Engineer: The surface this nanobody covers on its target, a bacterial phosphohistidine phosphatase, is mostly loops, with some helix and a little strand.

The target sequence is MSSTTKTVLILRHAKSSWDTPSISDKDRPLNSRGQRDAPKVGQLLIEEQLVPDLILTSSAKRARQTANLVVGSSQYAHGITEVSQFYLAQPLAYMSYLSDLPDHYSRVMVIGHNPGLELLIDELTGCHETMPTAALAQVCLPIDNWPEILSLNNKNRGQLIRLWRPKETFIQ

The starting nanobody is QVQLQESGGGLVQPGGSLRLSCAASGTPFIGHSLGWYRQAPGKERELVASILGDSIITYAESVEGRFTISRDNVKNTLYLQMNSLKPEDTAMYYCRDWDDDSWGQGTQVTVSS

The predicted pose of the binder on its target:
Amino acid sequence: MSSTTKTVLILRHAKSSWDTPSISDKDRPLNSRGQRDAPKVGQLLIEEQLVPDLILTSSAKRARQTANLVVGSSQYAHGITEVSQFYLAQPLAYMSYLSDLPDHYSRVMVIGHNPGLELLIDELTGCHETMPTAALAQVCLPIDNWPEILSLNNKNRGQLIRLWRPKETFIQ
Amino acid sequence: QVQLQESGGGLVQPGGSLRLSCAASGTPFIGHSLGWYRQAPGKERELVASILGDSIITYAESVEGRFTISRDNVKNTLYLQMNSLKPEDTAMYYCRDWDDDSWGQGTQVTVSS
């Protein structure tokens, strides 16, 4: 029997708008493409049986809107948790927050920004992947308890199971 | 989609300096999250420096204190000032716009005596 594992779903916010130049970066909303793509991620979660038991989102408006649209199409039955530390964050911000989670959470989604999310995948798995907007990564961690995420090394690295990119996944 | 063109590479001696430029054409990149990557022969492409949300700047540990990223929003140009260059800095350098999901074609920097 292998040990219990944790899953981290890493989602880059959907495409944002540049229509209003005076808006601060943090308040920039999704554009129409982002509004179409984000629900498809929620549908993908159902199809793949990957609906998370916790969704953590950056406080940026584009990330919060992505989270809301994913929830609306995914049958996720809980509240969305907004994490201000995820705004334009480096990997440590994600890993530190995850390290403090109650251990009964086993499949957690983080919604954030590049390059931090690409660097997070590299930190957790050693994989060097690009993540366009609305890309979703499924990472399996060989840990029983969330604090162990801070002790991963070359001998017990996480594994990138799948990476869904919109242009490859959402052809329609 | 924005088109990105790097310039300013070349051959320089160790300890020398270069300034790379990345000019955007078509759509302005004001407000975009932008960065510089580099790729040495036989190595993975690595992030060197970034400007996120107009104000958050990060550097790879290997270049911190030697390289400075900046942008000129009037000229629609991203810069990388590279000082105290080392042979290890030899690579093709690429401009990245994460908000447009675009790459430049690259400019070669070679540091050798």

What holds them together?

Analyst: All structures and binding effects here are computed, and none is measured. Numbering runs sequentially along each chain, with no antibody scheme. The binder's CDR3 reaches the target's Arg12, Lys15 and Arg28, its CDR2 lies over Leu88, Gln90 and Pro115, and its CDR1 meets Trp18.

Engineer: Each mutation goes into the binder's running best. Any binding penalty from aspartate 100 to serine?

Analyst: None is predicted, and no bonus either. Both residues only graze the target's Lys15, so the charge seems to matter little. The binder's Asp101 gains contact with the target's Pro132, but the starting design stays the running best.

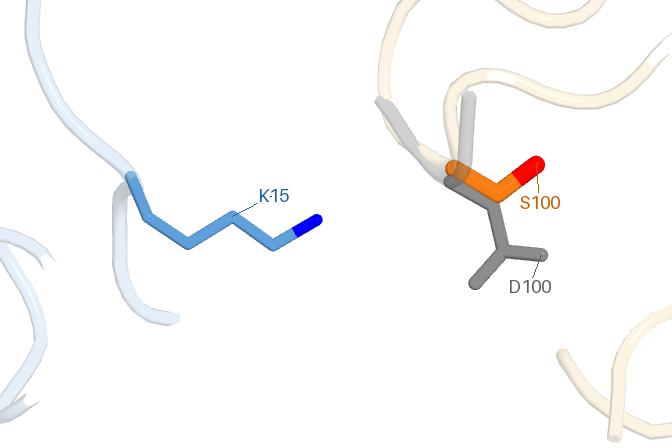
Aspartate 100 to serine near Lys15, with the old side chain gray, the new one orange and target residues blue. These views use one predicted model apiece and draw its polar contacts as dashes; the text follows the consensus of the predictions, so the two can differ.

Engineer: Does glycine 53 to lysine raise, lower or preserve binding?

Analyst: It lowers predicted binding. This CDR2 glycine skims the target's Asp25 and Leu88. Lysine presses on both and forms a salt bridge with Asp25, but brings its positive charge near the target's Arg28 and Arg62. Repulsion or crowding may outweigh the bridge.

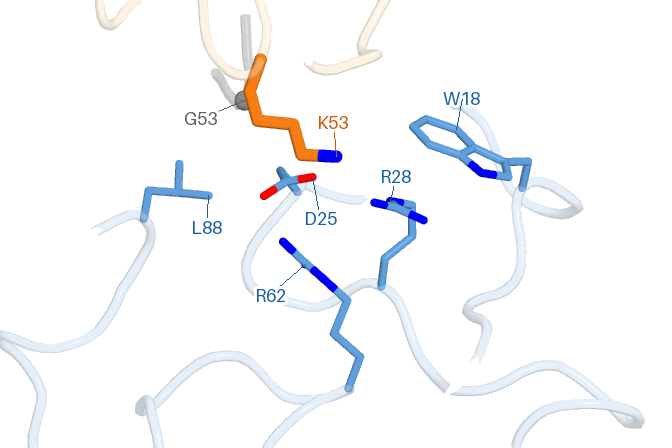
Glycine 53 to lysine, with the target's Trp18, Asp25, Arg28, Arg62 and Leu88.

Engineer: How would you classify glycine 31 to arginine for affinity: enhancing, neutral or detrimental?

Analyst: Enhancing, as modelled. Glycine, in CDR1, only brushes the target's Trp18 and Asp25. Arginine lies against Trp18 and Ser24 and hydrogen-bonds to the backbone of Pro21 and Ile23. Its long reach and hydrogen-bond donors appear to suit that loop's carbonyls. The binder's Asp101 also meets the target's Pro132. This becomes the running best.

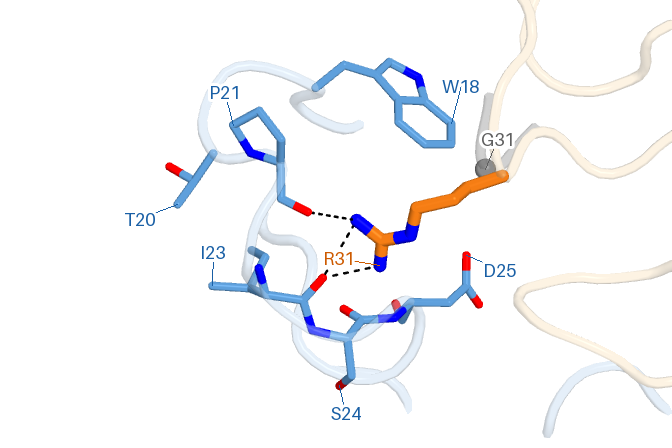
Glycine 31 to arginine, with the target's Trp18, Pro21, Ile23, Ser24 and Asp25.

Engineer: What happens to binding in the threonine 58 to tyrosine variant?

Analyst: It is predicted to go up. Threonine, in CDR2, rests against the target's Gln90. Tyrosine keeps that contact and adds a hydrogen bond to the backbone of Leu88, probably because the ring carries its hydroxyl farther out. Tyr58 joins Arg31 in the running best.

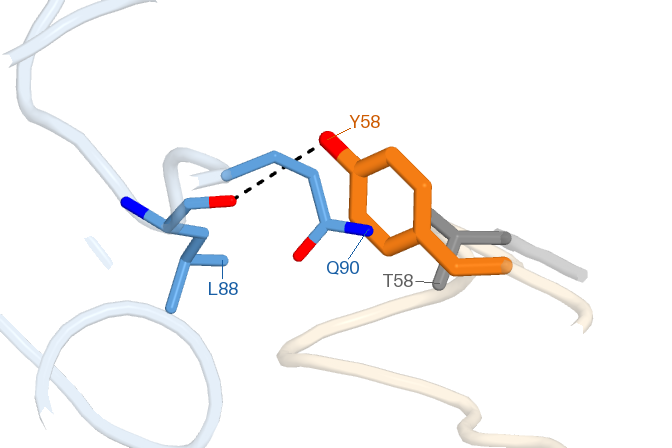
Threonine 58 to tyrosine, with the target's Leu88 and Gln90.

Engineer: Is the phenylalanine 29 to isoleucine variant expected to keep, gain or lose binding?

Analyst: It is expected to gain. Neither side chain has a lasting contact with the target, so the effect looks indirect. The binder's Arg31 settles against the target's Trp18 and Asp25, and its Asp54 also meets Asp25, perhaps because CDR1 sits differently. Ile29 is carried forward too.

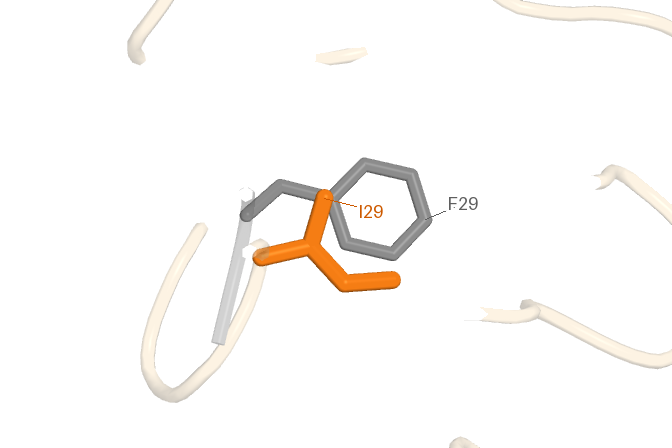
Phenylalanine 29 to isoleucine, with no target residue near enough to draw.

Engineer: With arginine 96 to serine, is binding tightened or loosened?

Analyst: Greatly loosened, going by the prediction. This CDR3 arginine lightly touches the target's Glu118 and Thr130, whereas serine holds on to nothing. The binder's Tyr37 gains a hydrogen bond to Glu118, but its Asp54 and Ile56 lose the target's Asp25 and Tyr87, respectively. Arginine may support the loops or complement Glu118's charge.

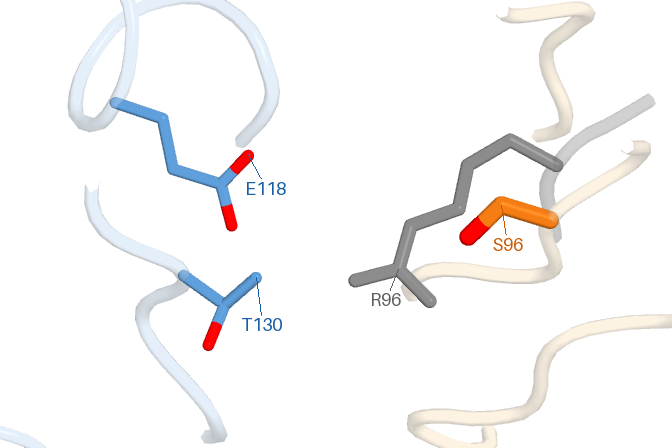
Arginine 96 to serine, with the target's Glu118 and Thr130.

Engineer: Any binding penalty from glycine 53 to leucine?

Analyst: Yes, a large predicted one. Leucine makes fuller contact than glycine with the target's Asp25 and Leu88, and the binder's Tyr37 bonds to Glu118, but its Arg31 and Asp54 both lose Asp25. Since lysine and uncharged leucine both fare worse, this spot probably needs glycine's small size or backbone freedom.

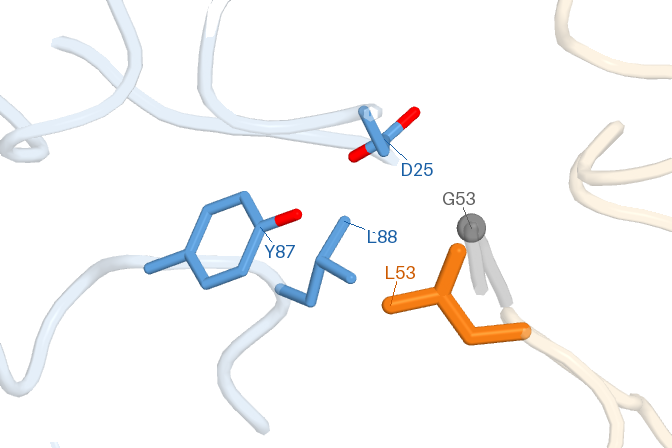
Glycine 53 to leucine, with the target's Asp25, Tyr87 and Leu88.

Engineer: Does leucine 52 to threonine raise, lower or preserve binding?

Analyst: It sharply lowers computed binding. Leucine spans the target's Leu88 and Pro115, a nonpolar patch, while the shorter, more polar threonine keeps only Leu88. The binder's Arg31 and Asp54 also let go of the target's Asp25. New contacts elsewhere, including the binder's Tyr58 with the target's Leu119, do not compensate.

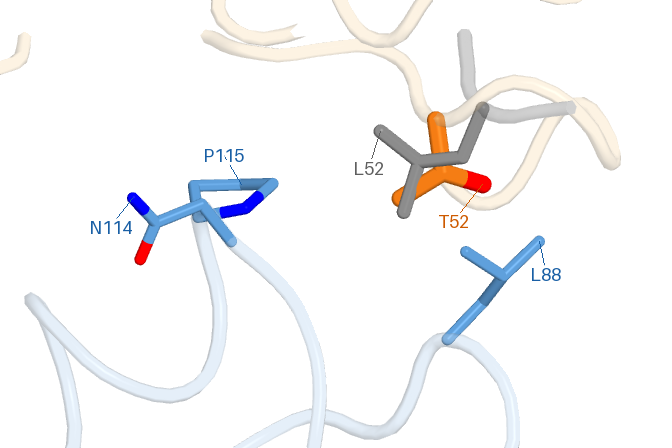
Leucine 52 to threonine, with the target's Leu88, Asn114 and Pro115.

Engineer: Is aspartate 54 to asparagine enhancing, neutral or detrimental for affinity?

Analyst: Detrimental, in the prediction. This CDR2 aspartate sits against the target's Asp25 and hydrogen-bonds to its backbone. Asparagine retains only a glancing contact, and the binder's Arg31 loses Asp25 as well. Although two nearby acids might seem unfavorable, the carboxylate is plausibly the better acceptor for that backbone bond.

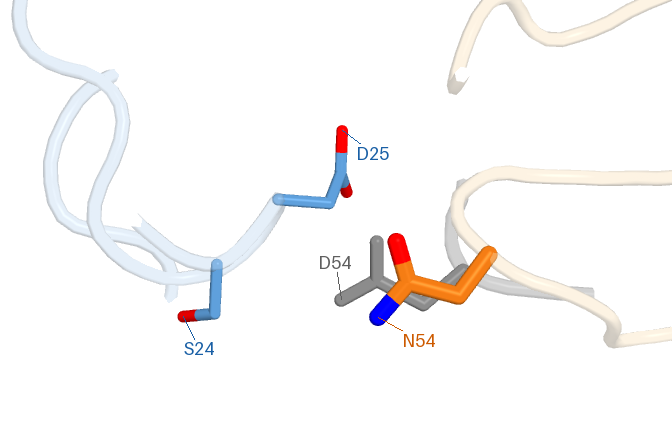
Aspartate 54 to asparagine, with the target's Ser24 and Asp25.

Engineer: What happens to binding with tyrosine 58 to methionine?

Analyst: It is expected to go down. Methionine still covers the target's Gln90 but has no hydroxyl to bond with the backbone of Leu88. The binder's Arg31 and Ile56 also lose the target's Asp25 and Tyr87, respectively. Nonpolar bulk alone seems insufficient here.

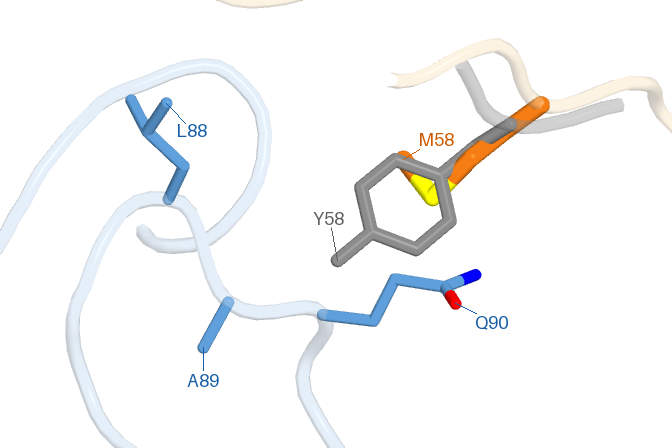
Tyrosine 58 to methionine, with the target's Leu88, Ala89 and Gln90.

Engineer: Should the isoleucine 30 to valine variant keep, gain or lose binding?

Analyst: It is predicted to keep it. Both CDR1 residues merely brush the target's Trp18, so trimming a carbon seems to cost little, even though the binder's Ile56 slips off the target's Tyr87. The running best retains Ile30.

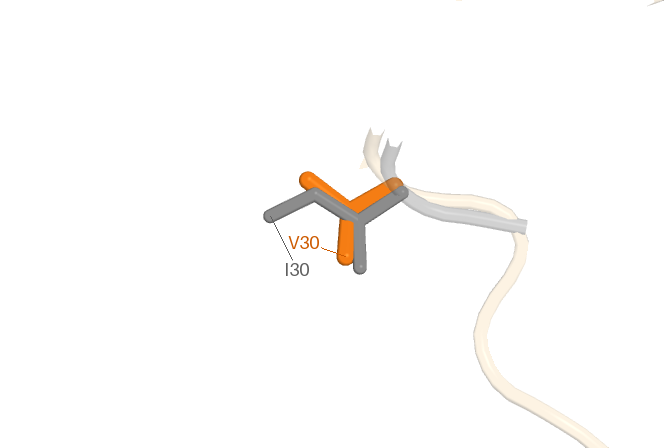
Isoleucine 30 to valine, with no target residue near enough to draw.

Engineer: With serine 33 to arginine, is binding tightened or loosened?

Analyst: Much loosened, as modelled. Serine, in CDR1, just reaches the target's Leu88. With arginine, the binder's placement is too uncertain to describe new contacts. A long, positive side chain may not fit so near the target's own arginines, but that is conjecture.

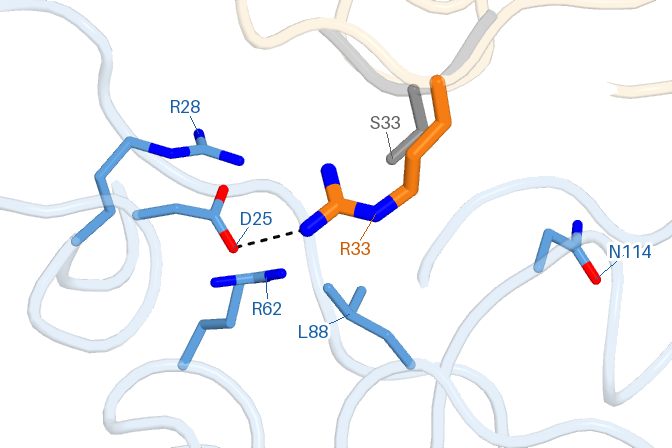
Serine 33 to arginine, with the target's Asp25, Arg28, Arg62, Leu88 and Asn114.

Engineer: Any binding penalty from arginine 96 to tyrosine?

Analyst: Yes, a heavy one is predicted. Arginine's light contacts with the target's Glu118 and Thr130 disappear, and the binder's Trp98 loses its hydrogen bond to Glu118. With small serine and bulky tyrosine both far worse, arginine's charge or shape probably matters, though its direct contacts hardly explain so large an effect.

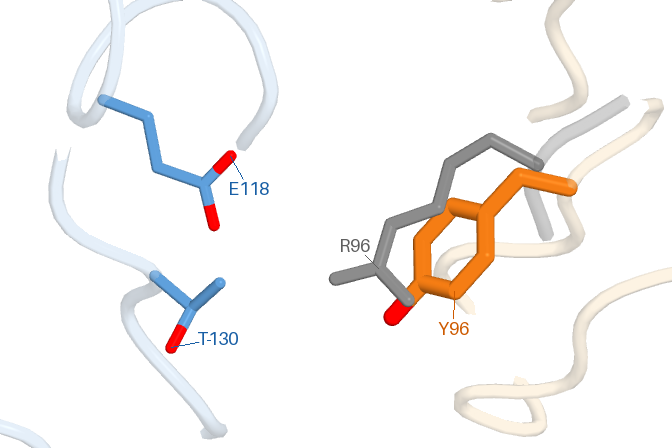
Arginine 96 to tyrosine, with the target's Glu118 and Thr130.

Engineer: Does leucine 52 to valine raise, lower or preserve binding?

Analyst: It lowers predicted binding a great deal. Valine touches the target's Leu88 and Pro115, as leucine does, and the binder's Arg96 gains a salt bridge with Glu118. Yet the binder's Arg31 and Asp54 again lose Asp25. Leucine's exact shape may position the surrounding loops.

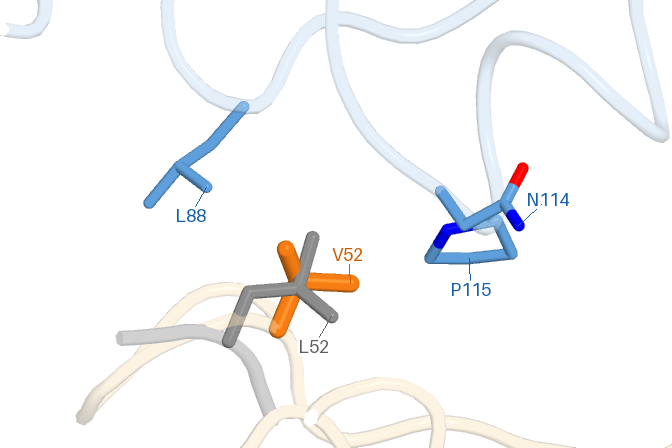
Leucine 52 to valine, with the target's Leu88, Asn114 and Pro115.

Engineer: For affinity, is leucine 52 to arginine enhancing, neutral or detrimental?

Analyst: Strongly detrimental, as computed. Arginine keeps the target's Pro115 and trades nonpolar contact with Leu88 for a hydrogen bond to its backbone. The same contacts with the target's Asp25 vanish as with threonine and valine, suggesting that neither shorter nor longer replacements seat the binder as leucine does.

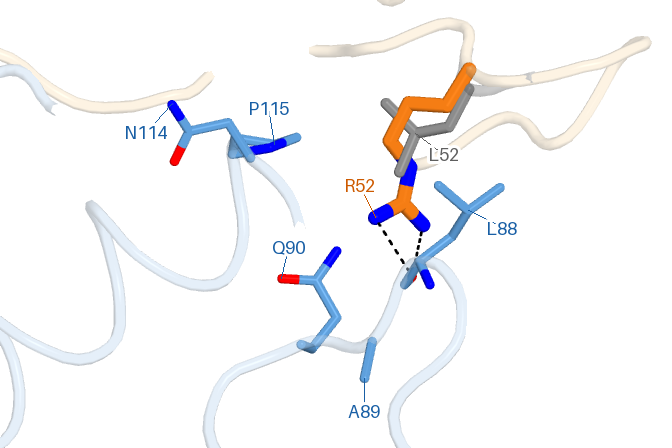
Leucine 52 to arginine, with the target's Leu88, Ala89, Gln90, Asn114 and Pro115.

Engineer: What happens to binding with tyrosine 58 to aspartate?

Analyst: It is predicted to fall. Aspartate scarcely reaches the target's Gln90 and loses tyrosine's bond to the Leu88 backbone. The binder's Arg31, Ile56 and Trp98 also give up the target's Asp25, Tyr87 and Glu118, respectively. Set beside threonine and methionine, this suggests the position needs both reach and a hydrogen-bond donor.

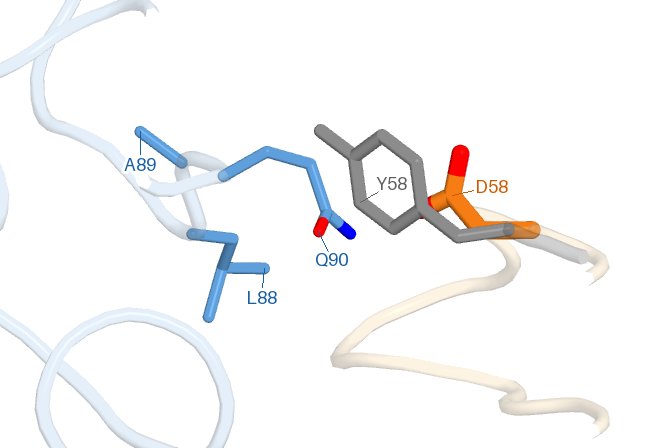
Tyrosine 58 to aspartate, with the target's Leu88, Ala89 and Gln90.

Engineer: Which design is best overall?

Analyst: The one combining glycine 31 to arginine, threonine 58 to tyrosine and phenylalanine 29 to isoleucine. It is predicted to bind far better than the start, with a confidently modelled interface.

Its sequence is QVQLQESGGGLVQPGGSLRLSCAASGTPIIRHSLGWYRQAPGKERELVASILGDSIIYYAESVEGRFTISRDNVKNTLYLQMNSLKPEDTAMYYCRDWDDDSWGQGTQVTVSS

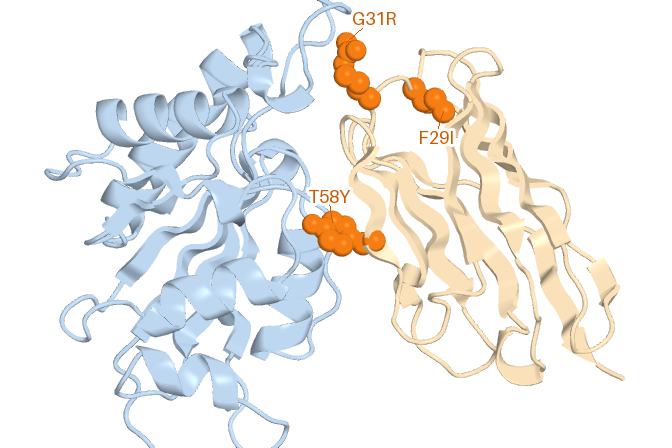
The whole final complex, with the target pale blue, the binder pale orange and the changed side chains as orange spheres.

Engineer: So what does this target want from a binder?

Analyst: The predictions favor side chains that hydrogen-bond to its backbone: the binder's Arg31 to Pro21 and Ile23, Asp54 to Asp25, and Tyr58 to Leu88. They favor leucine at binder position 52 over the nonpolar Leu88 and Pro115, and, probably for indirect reasons, isoleucine at 29 and arginine at 96.

In CDR3, Trp98 lies against the target's Asn114 and Pro115 and bonds to Glu118, while acidic Asp99 and Asp101 pair with its Arg28 and Arg12, although no variant tests those positions. Binder positions 30 and 100 tolerate the modest changes tried.

The predictions argue against bulk at binder position 53, arginine at 33, and mutations that add a local contact while disturbing the hold on the target's Asp25.